A minibinder against pea plastocyanin

The binder covers a surface of pea (Pisum sativum) chloroplast plastocyanin built mostly from loops, where a nonpolar patch and a short helix lie beside a run of acidic residues. All structures and outcomes described here are computed, and none has been measured.

Target sequence: VEVLLGASDGGLAFVPSSLEVSAGETIVFKNNAGFPHNVVFDEDEIPAGVDASKISMPEEDLLNAPGETYSVKLDAKGTYKFYCSPHQGAGMVGQVTVN

Starting binder, 94 residues: LIIRLMILILNTKNPRKKLKLIKMLMKELFRELPEAQEEYRASGSGRARIIIIITRILLAMADMLYVEVAAQVRAARRAEERSGIHHHHRHQRQ

Predicted starting complex, target first:
């Protein structure tokens, strides 16, 4: 499953911003436009017992070139909310539901 | 609040703290922009147009500063890893 970082018109958004996956399925976040971007999971908006630091990019880590990727597997069922750290205020947020 | 954040950023030496302040500044700028855009849409105000332009310039500068300061945080992290001493504070004079 692929999620683009930045809309093709340069908009600060994840595309898609909402998705569903099966447990253990790999999610590939691919840098597309409007970079720099990263992927940080909101520690208050992920399933109980999940360590946000193990699934997030550090806020100082950035994808700067088109086509760069960050991959993650989510095993615990539930809804995980994530954002791009510098662009969170622009509404660059998303969620993934693990079934 | 924007001017206070800019002053705090200039006076902060710790790159990790500085990065957090830049993130806060960007959040405030992204909050202000649609307010100015709505005012311009409603009235065509020259003042509102100037505010939109300045805010977008500040956001572009803040994006660039985020990248620069993030690099400083990464450099500090790499230096800590190379030395292997981030869990040790004692002298090696023994």
């Amino acid at each position: 499953v692929e999620v683009l970082l930045g809309a093709s018109d340069g908009g600060l958004a994840f595309v898609p911003s909402s998705l569903e996956v099966s447990a253990g399925e790999t999610i590939v976040f691919k840098n597309n436009a409007g970079f720099p971007h990263n992927v940080v999971f909101d520690e208050d908006e992920i399933p109980a017992g999940v360590d946000a630091s193990k699934i997030s990019m550090p806020e100082e880590d950035l994808l700067n070139a088109p086509g760069e990727t960050y991959s993650v597997k989510l095993d615990a069922k539930g809804t995980y909310k994530f954002y791009c750290s510098p662009h969170q205020g622009a509404g660059m947020v998303g969620q993934v539901t693990v079934n | 609040l924007i001017i206070r954040l800019m002053i705090l950023i200039l006076n902060t030496k710790n790159p990790r703290k500085k990065l957090k302040l830049i993130k806060m500044l960007m959040k405030e700028l992204f909050r202000e922009l649609p307010e100015a855009q709505e005012e311009y849409r409603a009235s065509g105000s020259g003042r509102a147009r100037i505010i939109i332009i300045i805010t977008r310039i500040l956001l572009a500068m803040a994006d660039m500063l985020y990248v620069e300061v993030a690099a400083q945080v990464r450099a500090a992290r790499r230096a800590e890893e190379r030395s292997g001493i981030h869990h040790h504070h004692r002298h090696q004079r023994q």

The binder's second helix presents Leu19, Lys23, Met26, Lys27 and Phe30, chiefly to target residues Ser85 through Ala90 and to Glu59 and Glu60. Its third helix brings Asp63, Tyr66 and Val67 to the area around target Pro36, Leu62, Pro86 and His87, then runs past target Glu60 and Asp61. Each variant is made from the running best, initially this design, and all substitutions are in the binder.

1. Lys27Gln replaces a second-helix lysine that rests against target Gln88. Taken on its own, the substitution appears to disfavor predicted binding, and it is dropped. Gln27 only grazes target Gln88 and its neighbor Gly89, and binder Lys23 loses its salt bridge to target Glu59. New packing by binder Leu19 and Lys23 apparently does not make up the difference.

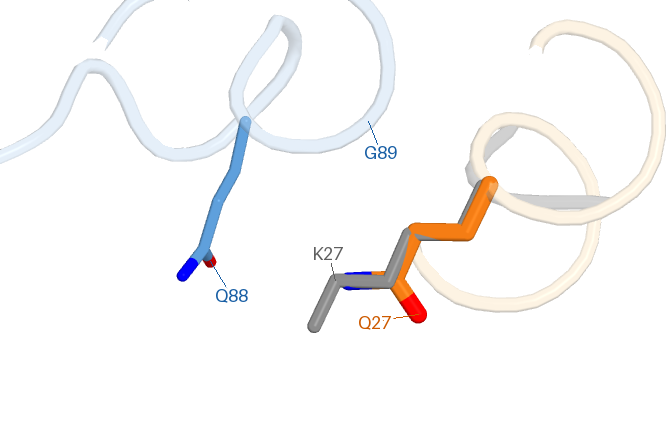
Lys27Gln is shown with the old side chain in gray, the new one in orange, and target Gln88 and Gly89 in blue. These views use one predicted model apiece and draw its polar contacts as dashes; some don't hold up in repeat predictions, and the text doesn't count them.

2. Lys23Thr changes a second-helix residue that forms a salt bridge with target Glu59, lies against Ser85 and hydrogen bonds to Gln88. The predicted outcome is a loss of binding, so lysine stays. Thr23 makes only glancing contact with target Ser85. Threonine is probably too short to span these partners, and a new salt bridge from binder Lys20 to target Glu59 does not rescue it.

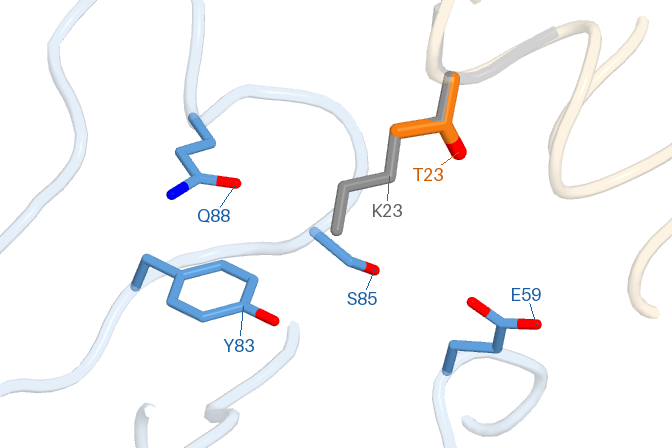
Lys23Thr is shown with target Glu59, Tyr83, Ser85 and Gln88.

3. Lys27Asp/His91Asp alters the lysine beside target Gln88 and a loop histidine with no lasting target contact. For this variant, computed affinity holds steady, and neither substitution is kept. Asp27 hydrogen bonds to the backbone of target Gly89, while binder Lys23 trades its Glu59 salt bridge for a bond to the backbone of target Ser85. These new bonds may supply compensation that glutamine at position 27 lacks.

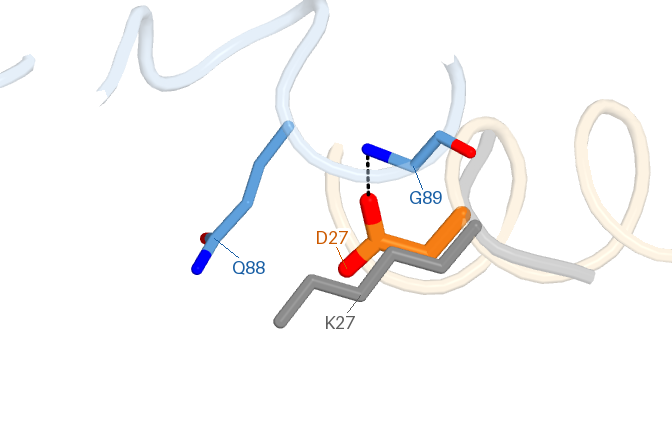
Lys27Asp is shown with target Gln88 and Gly89.

4. Ile57Arg puts a charge at a third-helix position that does not engage the target. Following this substitution, the binder is expected to bind slightly more tightly, and the variant becomes the running best. Arg57 also stays clear of the target, so contacts do not explain the small gain.

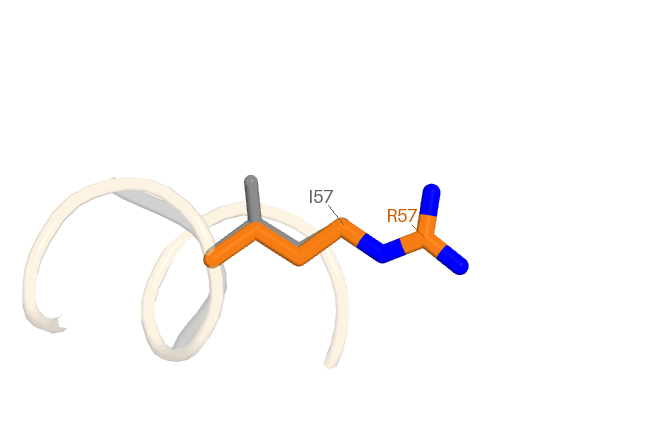
Ile57Arg is shown, with no target residue near enough to draw.

5. Met64Arg replaces another third-helix residue without a regular target partner. The variant is predicted to show weaker binding than the running best, and it is set aside. Arg64 finds no partner either. The binder's tail gains contacts, Arg93 with target Leu62 and Glu68 and Gln94 with target Thr69, but these leave the decline unexplained.

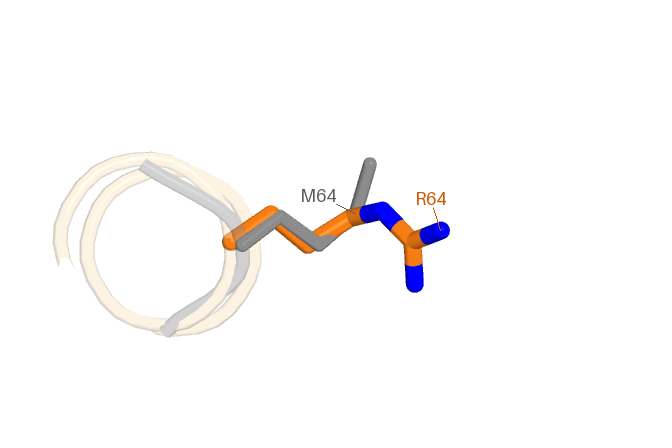
Met64Arg is shown, with no target residue in drawing range.

6. Phe30Tyr/Asp63Leu changes the second-helix ring that lies against target Leu12, His87, Gly89 and Ala90, and the third-helix aspartate that hydrogen bonds to target His87. Taken together, the substitutions appear to favor binding in the model, and both are carried forward. Tyr30 keeps the ring's partners, while Leu63 exchanges the hydrogen bond for nonpolar contact with target Pro36 and Pro86. Either could improve the fit to this largely nonpolar patch, and this variant alone cannot separate them.

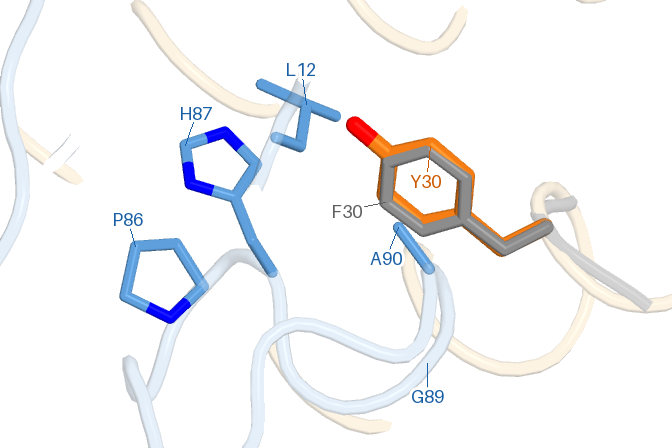
Phe30Tyr is shown with target Leu12, Pro86, His87, Gly89 and Ala90.

7. Lys23Arg/Arg93Gln replaces the lysine that reaches target Glu59, Ser85 and Gln88, along with a tail arginine that has no stable contact in the running best. The computed outcome is a loss of binding, and the pair is discarded. Arg23 keeps those partners and Gln93 remains free, but binder Tyr66 loses its hydrogen bond to target Ser85, while binder Leu19 and Lys20 gain contact with target Glu59. The bulkier arginine may disturb its neighbors, although the tail substitution could also contribute.

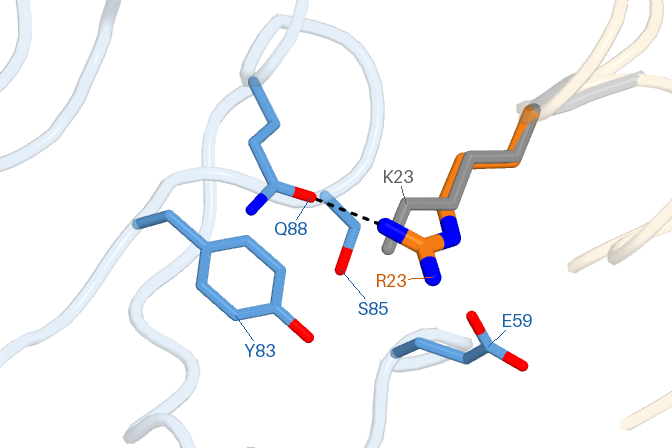
Lys23Arg is shown with target Glu59, Tyr83, Ser85 and Gln88.

8. Tyr30Phe/Leu59Val removes the hydroxyl from the ring covering target Leu12, His87, Gly89 and Ala90, and shortens a third-helix leucine outside the interface. For this variant, predicted affinity declines, and the running best stands. Phe30 retains only target Gly89 and Ala90, and binder Lys27, Leu63 and Val67 lose touch with target Gln88, Pro86 and Pro36, respectively. The hydroxyl may help seat the ring. However, phenylalanine reaches the whole patch in the starting design, so Val59, though still away from the target, may share responsibility.

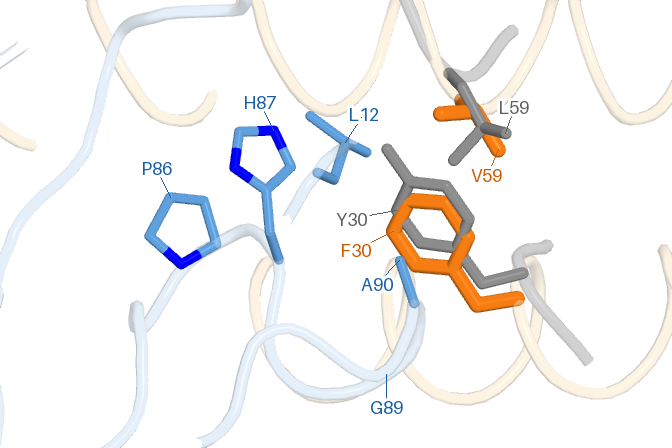
Tyr30Phe/Leu59Val is shown with target Leu12, Pro86, His87, Gly89 and Ala90.

9. Leu1Gln/Ile50Asp puts polar side chains at the binder's first position and in its third helix, where neither old residue engages the target. Following these substitutions, the binder is predicted to bind more tightly, and both join the running best. Neither new residue makes a lasting target contact. An effect on the binder's own fold or surface is possible, but the interface offers no explanation, and neither substitution can be credited alone.

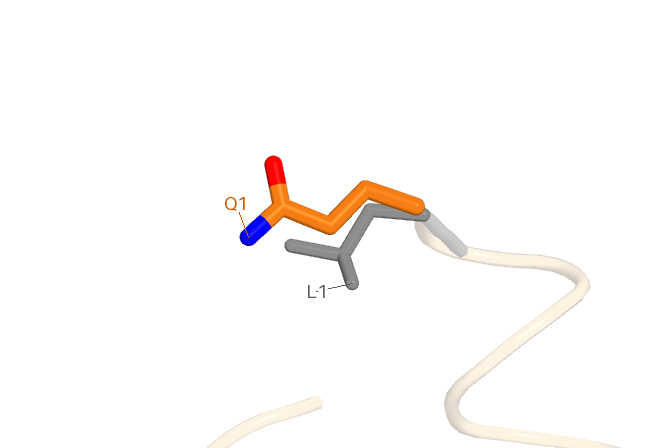
Leu1Gln is shown, with no target residue close enough to appear.

10. Tyr66Lys replaces a third-helix ring that lies against target Leu62 and Pro86 and hydrogen bonds to Ser85 and the backbone of Glu59. The variant is predicted to show far weaker binding than the running best, and it is rejected. The binder can no longer be placed reliably on the target, so no new contacts can be assigned. A flexible, charged chain is probably a poor replacement for a broad ring in the middle of the interface.

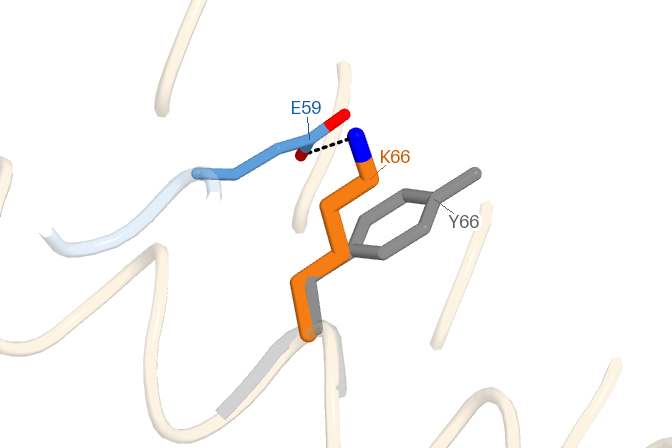
Tyr66Lys is shown near target Glu59, with the old binder overlaid on the new pose.

11. Lys27Asp, now made singly, again replaces the lysine resting on target Gln88. Taken on its own, it appears to be binding-neutral in the prediction, and it is not adopted. Asp27 again bonds to the backbone of target Gly89. Binder Lys23 gains a bond to the target's Ser85 backbone but loses its Glu59 salt bridge and a hydrogen bond to target Tyr83 present in the running best. The gains and losses plausibly cancel.

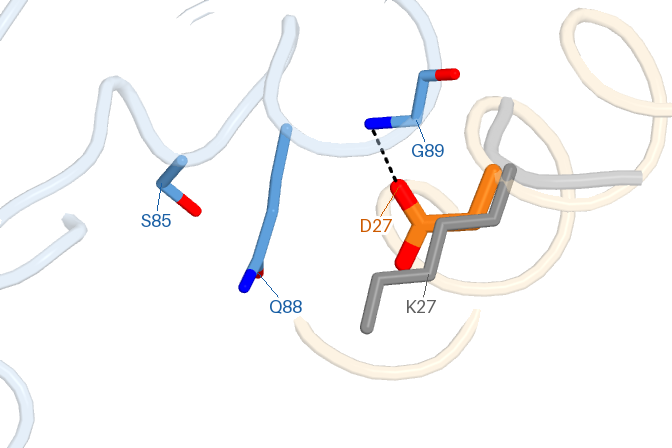
Lys27Asp is shown with target Ser85, Gln88 and Gly89.

12. Met26Leu/Arg77Pro changes a second-helix methionine touching target Pro86 and a third-helix arginine that forms salt bridges with target Glu60 and Asp61. The modelled outcome is a loss of binding, so neither is kept. Leu26 still meets Pro86, but Pro77 loses the salt bridges and the binder shifts. Binder Leu63 leaves target Pro86 for Phe35 and His87, binder Tyr66 leaves target Leu62, and binder Arg16 pairs with target Glu60. Proline, which removes the charge and tends to break helices, is the likelier cause, though it is not tested alone.

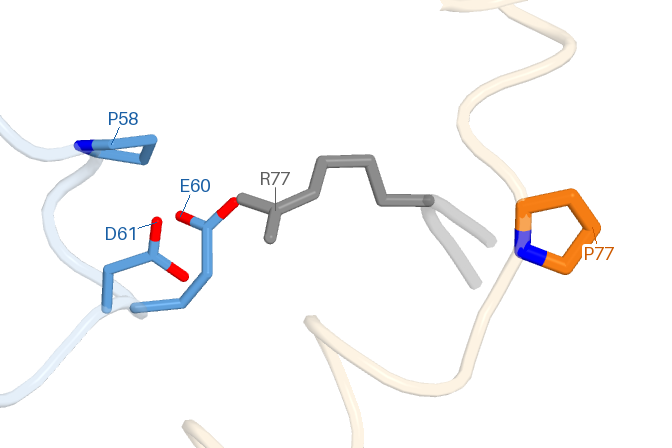
Arg77Pro is shown with target Pro58, Glu60 and Asp61.

13. Leu63Asp restores the starting residue in place of the leucine touching target Pro36 and Pro86. For this variant, modelled affinity holds steady, and leucine is retained. Asp63 recovers the hydrogen bond to target His87, while binder Lys23 loses its bond to target Tyr83. Polar and nonpolar contacts seem about equally useful here, which points to Tyr30 as the likelier source of the gain in variant 6.

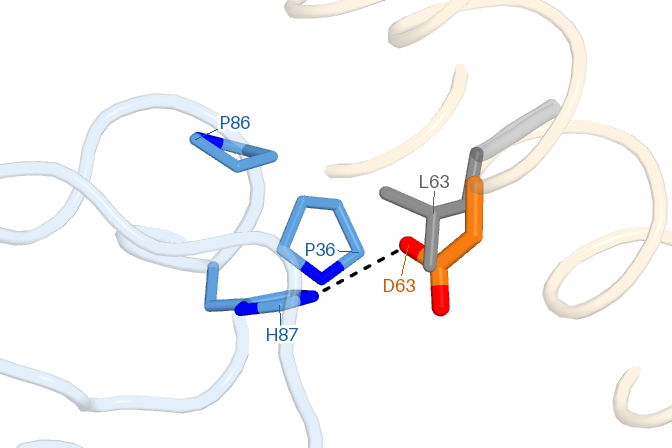
Leu63Asp is shown with target Pro36, Pro86 and His87.

14. Pro34Gly exchanges a rigid second-helix residue, which has no target partner, for a flexible one. Following the substitution, the binder is expected to bind about as tightly as the running best, which stays unchanged. Gly34 is likewise out of contact, suggesting that the interface depends little on rigidity here.

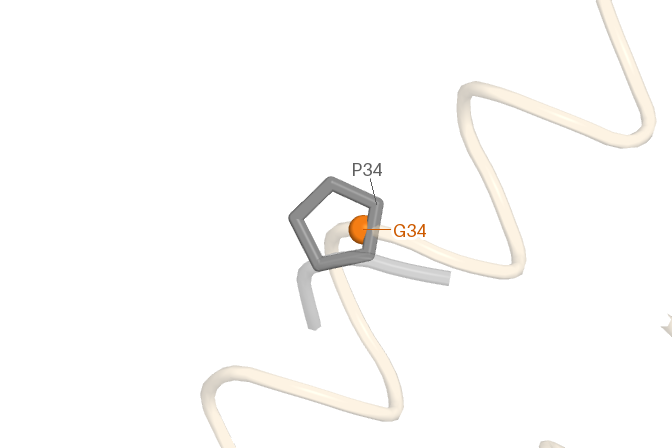
Pro34Gly is shown, with no target residue nearby to draw.

15. Tyr66Phe removes the hydroxyl from the residue that touches target Leu62 and Pro86 and bonds to Ser85 and the Glu59 backbone. The variant is predicted to show binding on par with the running best, and tyrosine stays. Phe66 keeps only the contact with target Pro86. Set beside the lysine result, this suggests that the ring matters more than the hydrogen bonds.

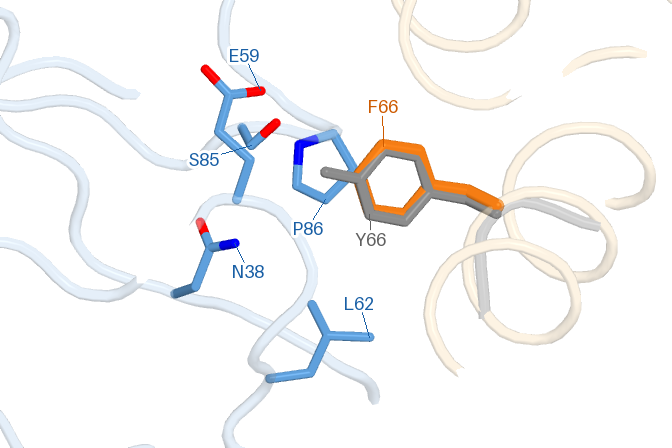
Tyr66Phe is shown with target Asn38, Glu59, Leu62, Ser85 and Pro86.

16. Tyr30His/Asp50Arg changes the ring over target Leu12, His87, Gly89 and Ala90 and reverses a third-helix charge outside the interface. The variant is expected to bind more weakly than the running best, and it is dropped. His30 reaches only Gly89 and Ala90, and Arg50 has no target partner. Binder Lys27 loses target Gln88, while binder Lys23 gains packing against target Glu59. A smaller, more polar ring may cover the patch less well, but the charge reversal could also matter.

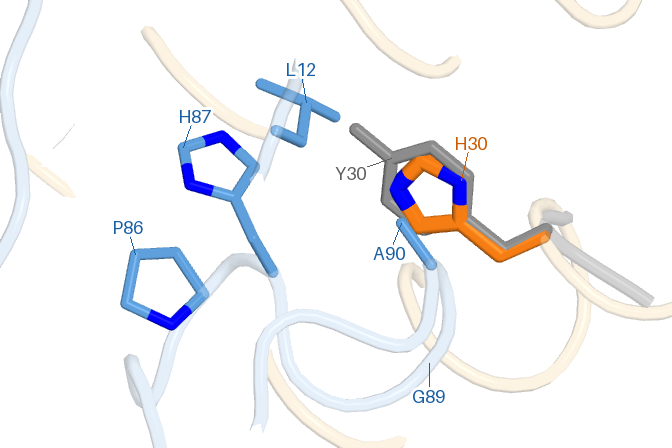
Tyr30His is shown with target Leu12, Pro86, His87, Gly89 and Ala90.

The best design overall is variant 9, which carries Leu1Gln/Phe30Tyr/Ile50Asp/Ile57Arg/Asp63Leu. Its predicted binding is far better than that of the starting design, and its interface is modelled with confidence.

Final sequence: QIIRLMILILNTKNPRKKLKLIKMLMKELYRELPEAQEEYRASGSGRARDIIIITRRLLAMALMLYVEVAAQVRAARRAEERSGIHHHHRHQRQ

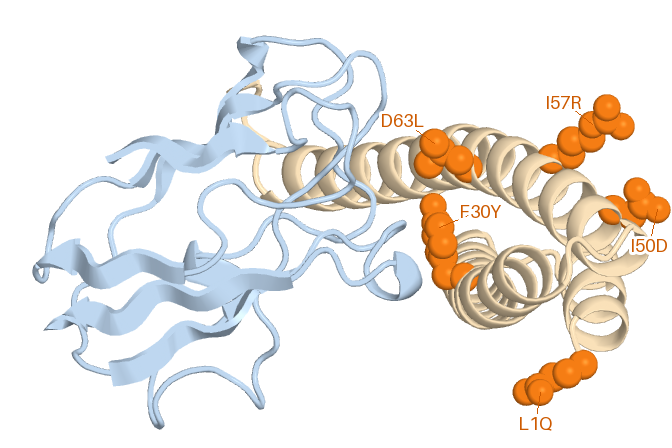
The final complex is shown with the target in pale blue, the binder in pale orange, and side chains that differ from the start as orange spheres.

The predictions favor a binder with aromatic residues at positions 30 and 66. Position 66 needs a ring against target Pro86, with tyrosine and phenylalanine about equal and lysine far worse. At position 30, designs with tyrosine over target Leu12, His87, Gly89 and Ala90 fare best, although every comparison includes a second substitution. Along the acidic edge, the favored arrangement has binder Lys23 reaching target Glu59, Tyr83 and Gln88, and binder Arg74 and Arg77 meeting the target's Glu60 and Asp61 stretch.

Binder position 63 accepts leucine or aspartate, and position 27 lysine or aspartate. Away from the interface, the predictions favor Gln1 with Asp50 and, slightly, Arg57. They argue against threonine at 23, glutamine at 27 and arginine at 64 and, less certainly, against arginine at 23 and proline at 77.